Reading a nanobody interface on a GIY-YIG nuclease family protein

An arginine stands on a strand of the target, between a leucine and a valine. Its charged tip can pair with an acid, while its long stem offers a surface to nonpolar neighbours. The target is a GIY-YIG nuclease family protein from Gammaproteobacteria, possibly a single domain of it, and the binder is a nanobody. All structures and binding outcomes here are computed, and none comes from a laboratory measurement.

Target sequence: MAWSVYIILASDGSLYTGITTDICRRYRQHATGAGAKYFHRGRRPLRVLYRETGHTKSSASRREAAIKQLPRLQKWRLIEAHVT

Starting nanobody: EVQLVESGGGLVQAGGSLRLFCAASGFINSDSDEAWLRQAPGKRREWVALILNTGEAFYAKSVKDRFTISRDNAKNTVSLQMNSLKPEDTAIYFCAKLRYVPFDVSGSWGQGTQVTVSS

The predicted pose of the binder on its target:
């Protein structure tokens, strides 16, 4: 089963990192209030700006933790490299 | 295929202003987002501003309140108004168009325009 690591641009300009086996389902959960609590208090998902596919669950979890530790500037650098 | 051409760069003294323009040619999807990035000498390219197809804009902290990204959908142009310029803003500025495939993103880039801010 393949896991993806992703970054979402949120409505307040923040960057949310998560993992999932189905990005479409997970994004819909975030957008409708059935997902992470990060998106419950008026904060909405706007764009998926980053995606790493082909992970195992354990490698995705380690990568998620590593990305969450990055400063905002470094997360934007991941996004820039991804979109090129 | 979309081609992007930046213009409006030049030499300006610190404290001055410039307005950059990005023109798109070819077939253009009006639902794309646009961005400005920059690359200073010897540094990695960095994100400067992003404008969504909804008109919402987001900025790097270093340029917030000094730069304004704008879109003119009728003319297929995006611009970057740069005020209160500092020598640290010296860079090649690139515009980008971001295309979304289902829950992912890819970009097209221009060749860039040079901005030089003297002290």
């Amino acid at each position: 089963m393949a896991w993806s690591v992703y970054i979402i641009l949120a409505s307040d300009g923040s960057l949310y990192t998560g993992i999932t086996t189905d990005i479409c389902r997970r994004y819909r959960q975030h957008a409708t209030g059935a997902g992470a609590k990060y998106f419950h208090r008026g904060r909405r998902p706007l764009r998926v700006l980053y995606r790493e596919t082909g992970h195992t669950k354990s490698s995705a979890s380690r990568r998620e933790a590593a990305i969450k530790q990055l400063p905002r500037l470094q997360k934007w650098r991941l996004i820039e490299a991804h979109v090129t | 295929e979309v081609q992007l051409v930046e213009s409006g760069g030049g030499l300006v003294q610190a404290g001055g202003s410039l307005r950059l323009f990005c023109a798109a040619s070819g077939f253009i999807n009006s639902d794309s987002d646009e961005a400005w990035l920059r690359q200073a000498p010897g540094k990695r390219r960095e994100w400067v501003a992003l404008i969504l197809n909804t008109g919402e804009a987001f900025y790097a902290k270093s340029v917030k309140d000094r730069f304004t990204i704008s879109r003119d959908n009728a003319k297929n142009t995006v611009s970057l108004q740069m005020n209160s310029l500092k020598p640290e803003d010296t860079a090649i500025y690139f515009c980008a168009k971001l295309r979304y495939v289902p829950f992912d993103v890819s970009g097209s880039w221009g060749q860039g325009t040079q901005v030089t801010v003297s002290s």

Numbering runs sequentially along each chain, without an antibody scheme. Each candidate is made from the best design so far, the incumbent, and compared with it. Substitutions carry forward only when the candidate comes out ahead.

We begin with D104Y in the binder's CDR3 loop, where Asp104 lies against target Arg51 and hydrogen bonds to target His82. The candidate comes out behind in the prediction. Tyr104 finds no steady partner. Binder Phe103 gains target Arg51 but loses Tyr27, binder Val105 leaves target Leu49, and binder Gly107 loses its backbone hydrogen bond to target Val83. A large ring in place of a small acid seems to disturb the surrounding loop.

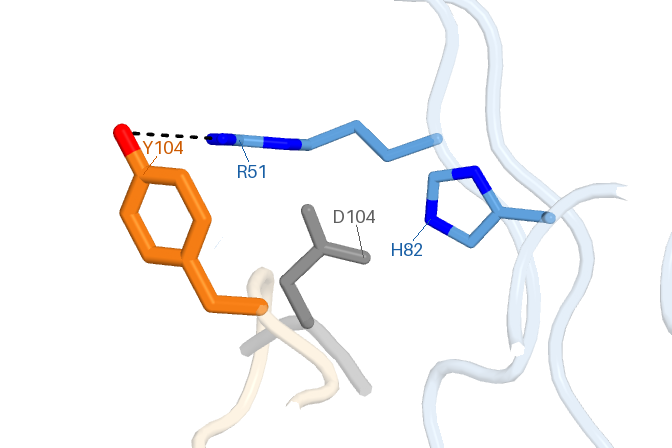
D104Y beside target Arg51 and His82, with the old side chain gray, the new one orange and target residues blue. Each close-up shows one of several predicted models, with close polar atoms joined by dashes; the discussion ignores those that don't recur across predictions.

L52D alters a CDR2 leucine that rests on target Leu46 and Arg47, the arginine we met at the outset. In the prediction it comes out far behind, and the nanobody cannot be placed with confidence. An acid near an arginine may look attractive, but this position probably needs nonpolar surface, and burying a carboxylate means paying to strip away its water.

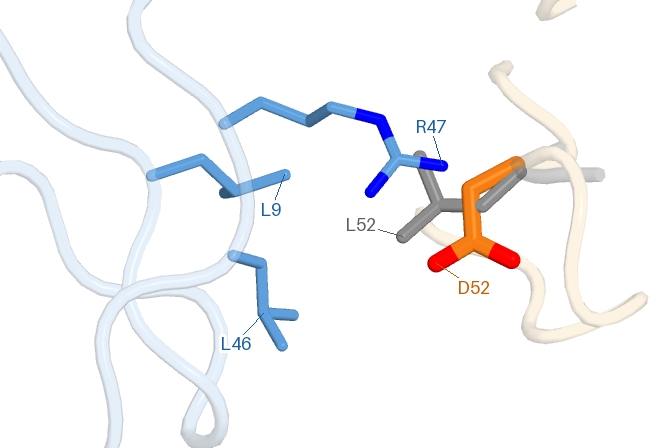
L52D laid onto the incumbent's pose, with target Leu9, Leu46 and Arg47.

With L98G, CDR3 gives up a side chain that touches target Val83. The prediction puts this candidate far behind, with no reliable pose to inspect. Glycine removes a hydrophobic contact and frees the backbone at the base of the loop, and either effect could be responsible.

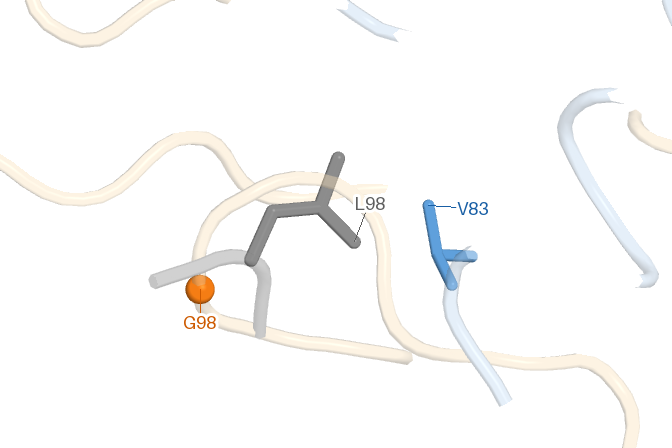
L98G superimposed on the incumbent's pose, with target Val83.

F103G+S106T changes two CDR3 positions. Phe103 nestles among target Ile23, Cys24 and Tyr27 on a helix and Val48 on a strand, whereas Ser106 only grazes target Val83. The pair comes out far behind in the prediction, and its placement is uncertain. Losing the ring that spans helix and strand is the likelier cause, although the substitutions are not tested separately.

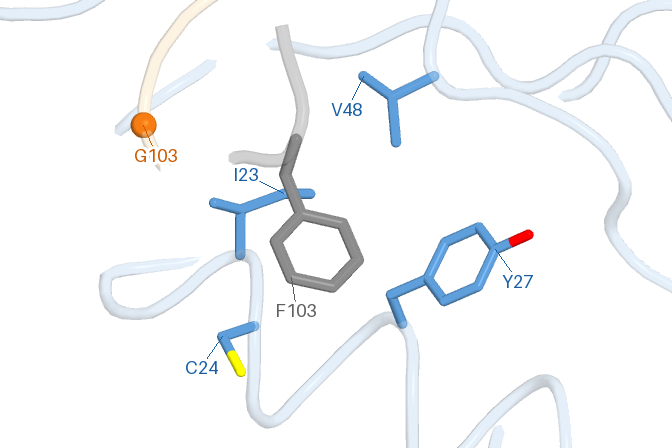
F103G laid onto the incumbent's pose, with target Ile23, Cys24, Tyr27 and Val48.

G107A adds a methyl group to CDR3 where Gly107 makes a backbone-to-backbone hydrogen bond with target Val83. This candidate comes out ahead in the prediction and becomes the incumbent. Ala107 keeps the bond and also presses against the valine. The gain plausibly comes from that small nonpolar contact, perhaps helped by a less flexible backbone.

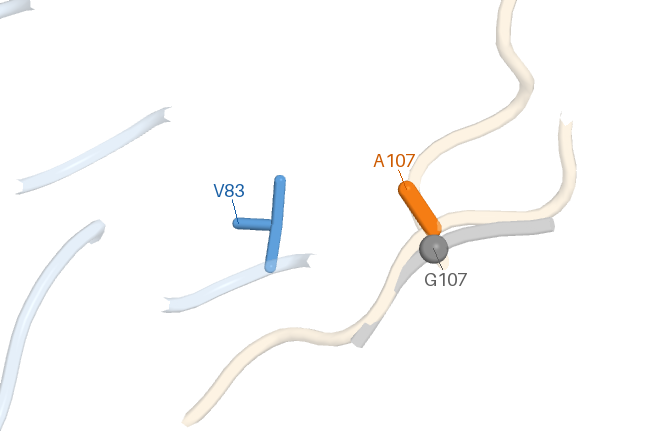
G107A beside target Val83.

L52A+S106F shortens the binder leucine lying on target Leu46 and Arg47 and enlarges the serine at the edge of target Val83. The result is far behind in the prediction, with no trustworthy arrangement of the chains. We cannot divide the blame, but a need for leucine's nonpolar bulk would account for both this candidate and L52D.

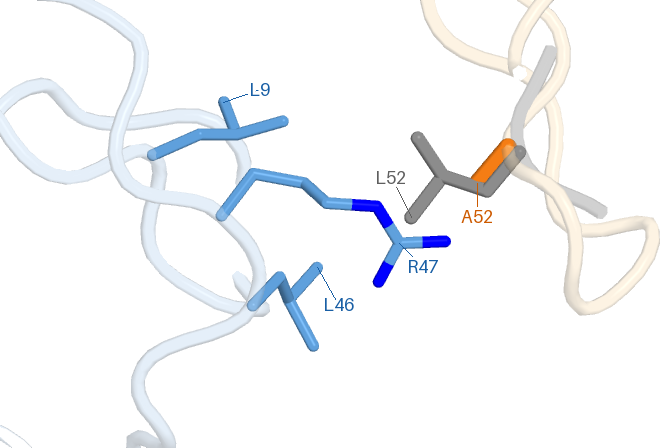
L52A superimposed on the incumbent's pose, with target Leu9, Leu46 and Arg47.

S106M changes only the binder serine that skims target Val83. It comes out ahead in the prediction, so Met106 joins Ala107 in the incumbent. The methionine makes hardly any contact with Val83 either, and the contacts do not explain the improvement.

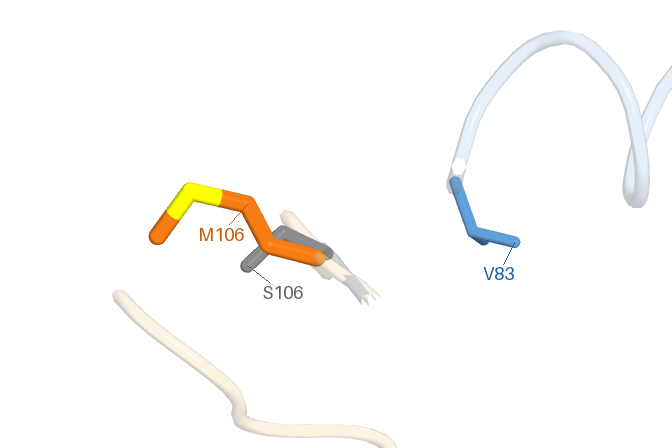
S106M near target Val83.

In R99H+P102G, both substitutions fall in CDR3. Arg99 has no steady target partner, while the backbone of Pro102 hydrogen bonds to target Arg51. The prediction places the pair ahead, and both are carried forward. Neither new residue holds a steady contact with the target, but binder Asp104 gives up its hydrogen bond to target His82 and forms a salt bridge with target Arg51. A more flexible loop may let these charges meet, or removing Arg99 may free the acid. Neither substitution can be credited alone.

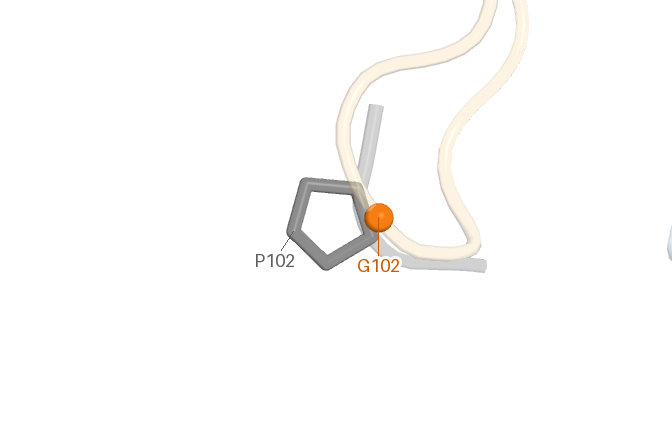
P102G in the binder, with no target residue close enough to be drawn.

S30P+M106T pairs a change at CDR1 Ser30, which has no lasting target contact, with one at Met106, which brushes target Val83. The candidate comes out about level in the prediction, and the incumbent stays. Pro30 is likewise unengaged, and Thr106 remains at the fringe of Val83. Both positions seem peripheral to the interface.

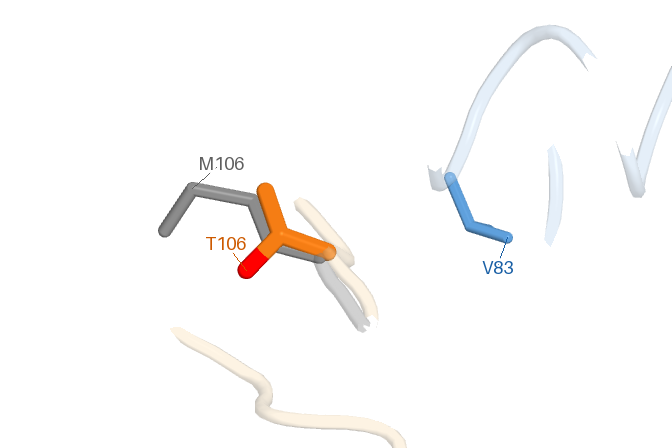
M106T near target Val83.

F103Y+M106F adds a hydroxyl to the binder ring seated among target Ile23, Cys24, Tyr27 and Val48, and replaces the methionine skirting target Val83. The prediction is roughly a tie, so neither is kept. Tyr103 has the same neighbours as phenylalanine, and Phe106 scarcely reaches Val83. That Phe106 is tolerated here makes Ala52 the stronger suspect in L52A+S106F.

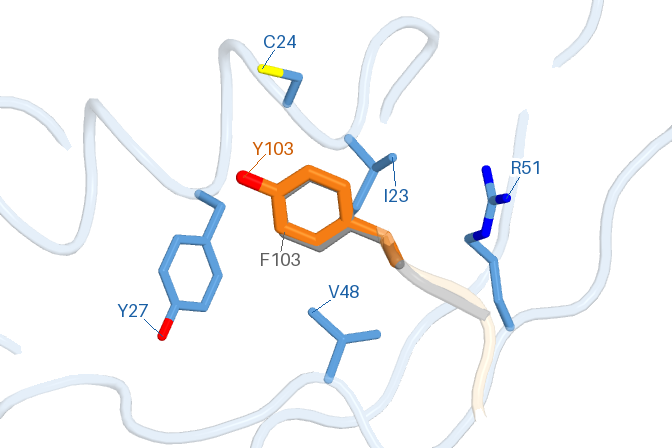
F103Y among target Ile23, Cys24, Tyr27, Val48 and Arg51.

F103W offers a larger ring to the same target patch of Ile23, Cys24, Tyr27 and Val48. It finishes about even with the incumbent in the prediction, and Phe103 stays. Tryptophan preserves those contacts and also reaches target Arg51. The patch appears to accept various aromatic side chains, and touching more of the target need not improve a design.

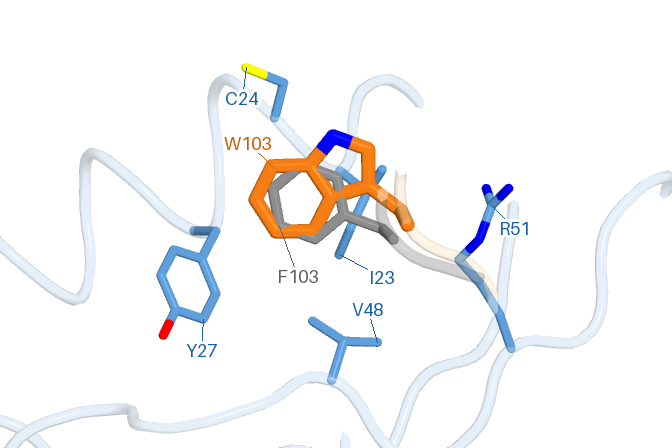
F103W among target Ile23, Cys24, Tyr27, Val48 and Arg51.

A107F enlarges the binder alanine that both touches target Val83 and hydrogen bonds to its backbone. This one comes out behind in the prediction. Phe107 still touches the valine, but the bond is gone. Binder Val105 also loses target Val83 and framework Trp47 loses target Ile79, though framework Arg45 gains packing against target Glu80. Apparently a methyl group fits here, whereas a ring pushes the backbones apart.

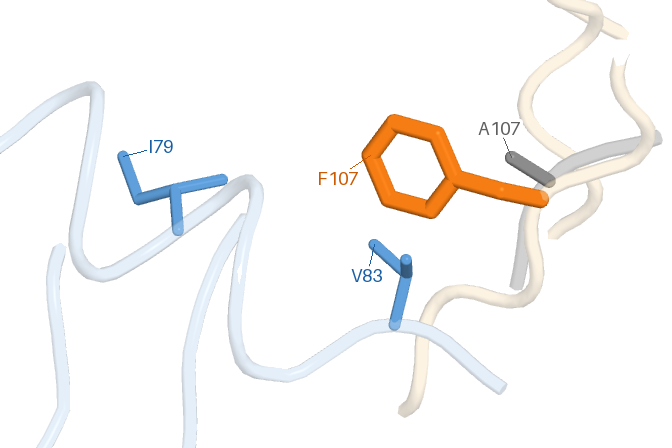
A107F with target Ile79 and Val83.

M106S restores the starting serine where the binder's methionine lightly meets target Val83. The prediction shows little difference, and Met106 is retained. Serine's contact is just as marginal. Methionine's earlier advantage thus does not reappear in a loop that now carries His99 and Gly102, so it may depend on context and deserves little weight.

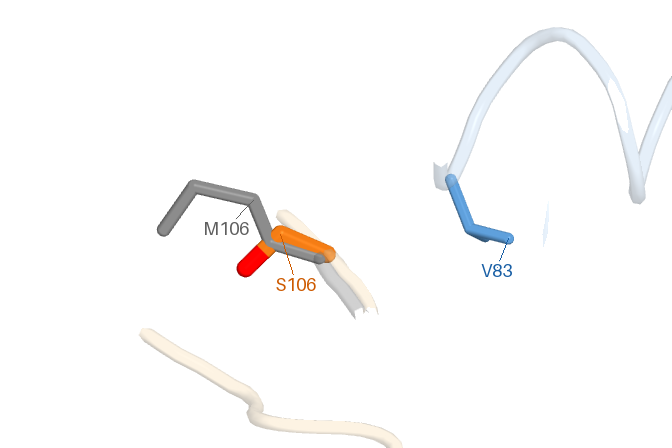
M106S near target Val83.

V105N puts an amide in place of the CDR3 valine that sits against target Leu49 and Val83. The candidate lands far behind in the prediction. Asn105 still touches Leu49, hydrogen bonds to its backbone, and uses its own backbone to bond with target Thr84. However, it no longer contacts Val83, and binder Ala107 loses its backbone bond to that residue. The new polar contacts probably cannot replace a hydrophobic bridge between the target's strand and helix.

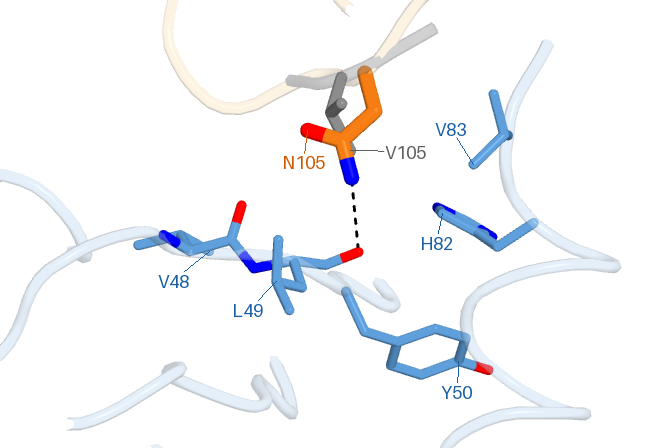
V105N with target Val48, Leu49, Tyr50, His82 and Val83.

F58V+Y100W shrinks one binder aromatic and enlarges another. Phe58 in CDR2 covers target Leu9, Gly13 and Leu46, and Tyr100 in CDR3 lies along target Arg47 and Leu49. Together they come out far behind in the prediction. Val58 keeps Leu9 and Gly13 but trades Leu46 for target Ser11, while Trp100 keeps tyrosine's partners. Binder Val105 and Ala107 gain backbone bonds to target Thr84, and framework Trp47 loses its hydrogen bond to target Trp76 and its contact with Ile79 and Glu80. This suggests a shift of the whole nanobody, which either substitution could cause.

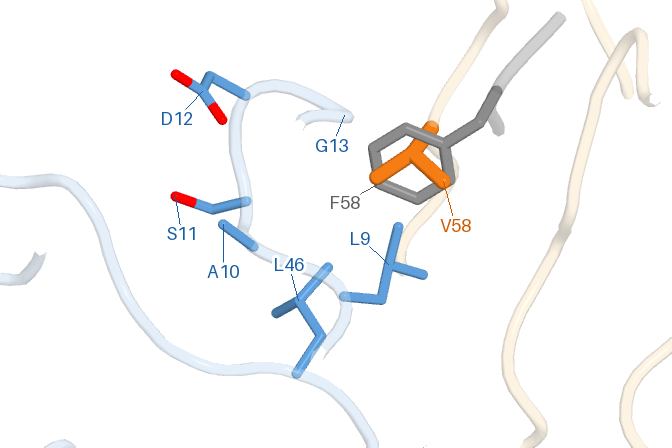
F58V with target Leu9, Ser11, Gly13, Leu46 and neighbouring residues.

Y100R exchanges the binder ring lying along target Arg47 and Leu49 for a positively charged chain. In the prediction it falls far behind. Arg100 still touches Arg47, bringing like charges close, and loses Leu49. Repulsion and the loss of nonpolar contact probably both contribute.

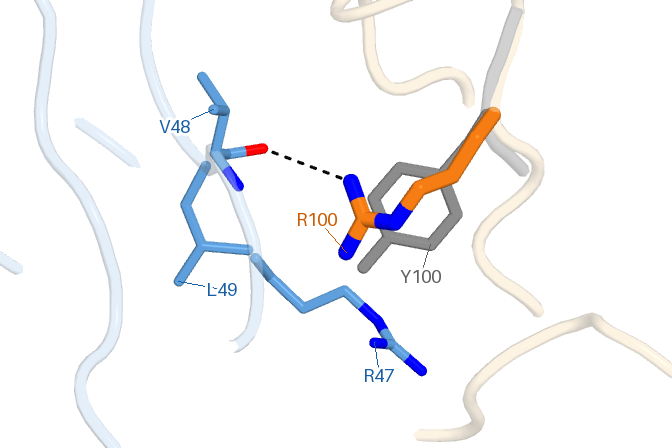
Y100R with target Arg47, Val48 and Leu49.

The best design of the series carries R99H+P102G+S106M+G107A. It comes out far ahead of the start in the prediction, and its interface is modelled with confidence.

Final nanobody: EVQLVESGGGLVQAGGSLRLFCAASGFINSDSDEAWLRQAPGKRREWVALILNTGEAFYAKSVKDRFTISRDNAKNTVSLQMNSLKPEDTAIYFCAKLHYVGFDVMASWGQGTQVTVSS

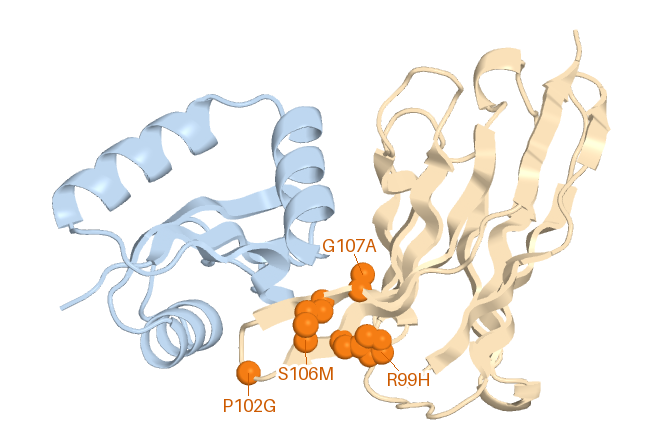
The final complex, with the target pale blue, the binder pale orange and side chains that differ from the start as orange spheres.

What does this target want from a binder? The predictions favor nonpolar cover for its strands, supplied by binder Leu52 on target Leu46 and Arg47, binder Tyr100 on target Arg47 and Leu49, and probably binder Phe58 over target Leu9 and Leu46. They favor an aromatic ring at binder position 103, with phenylalanine, tyrosine and tryptophan faring about alike. Near target Val83, they favor a hydrophobic valine at binder position 105 and an alanine at 107, small enough to preserve the backbone hydrogen bond. Binder Leu98 is also worth keeping, though it is not among the final model's steady contacts, while position 106 appears permissive.

Complementary charges surround this core in the model. Binder Asp33, Glu56 and Asp104 pair with target Arg47, Arg44 and Arg51 respectively, and binder Asn53 hydrogen bonds to target Arg47. From the framework, Arg45 pairs with target Glu80 and Trp47 lies against the same target helix. Of these binder residues, only Asp104 is probed by substitution. The predictions argue against a positive charge beside target Arg47, polar groups in place of Leu52 or Val105, stripping away the large hydrophobic side chains, and bulky rings at binder positions 104 and 107.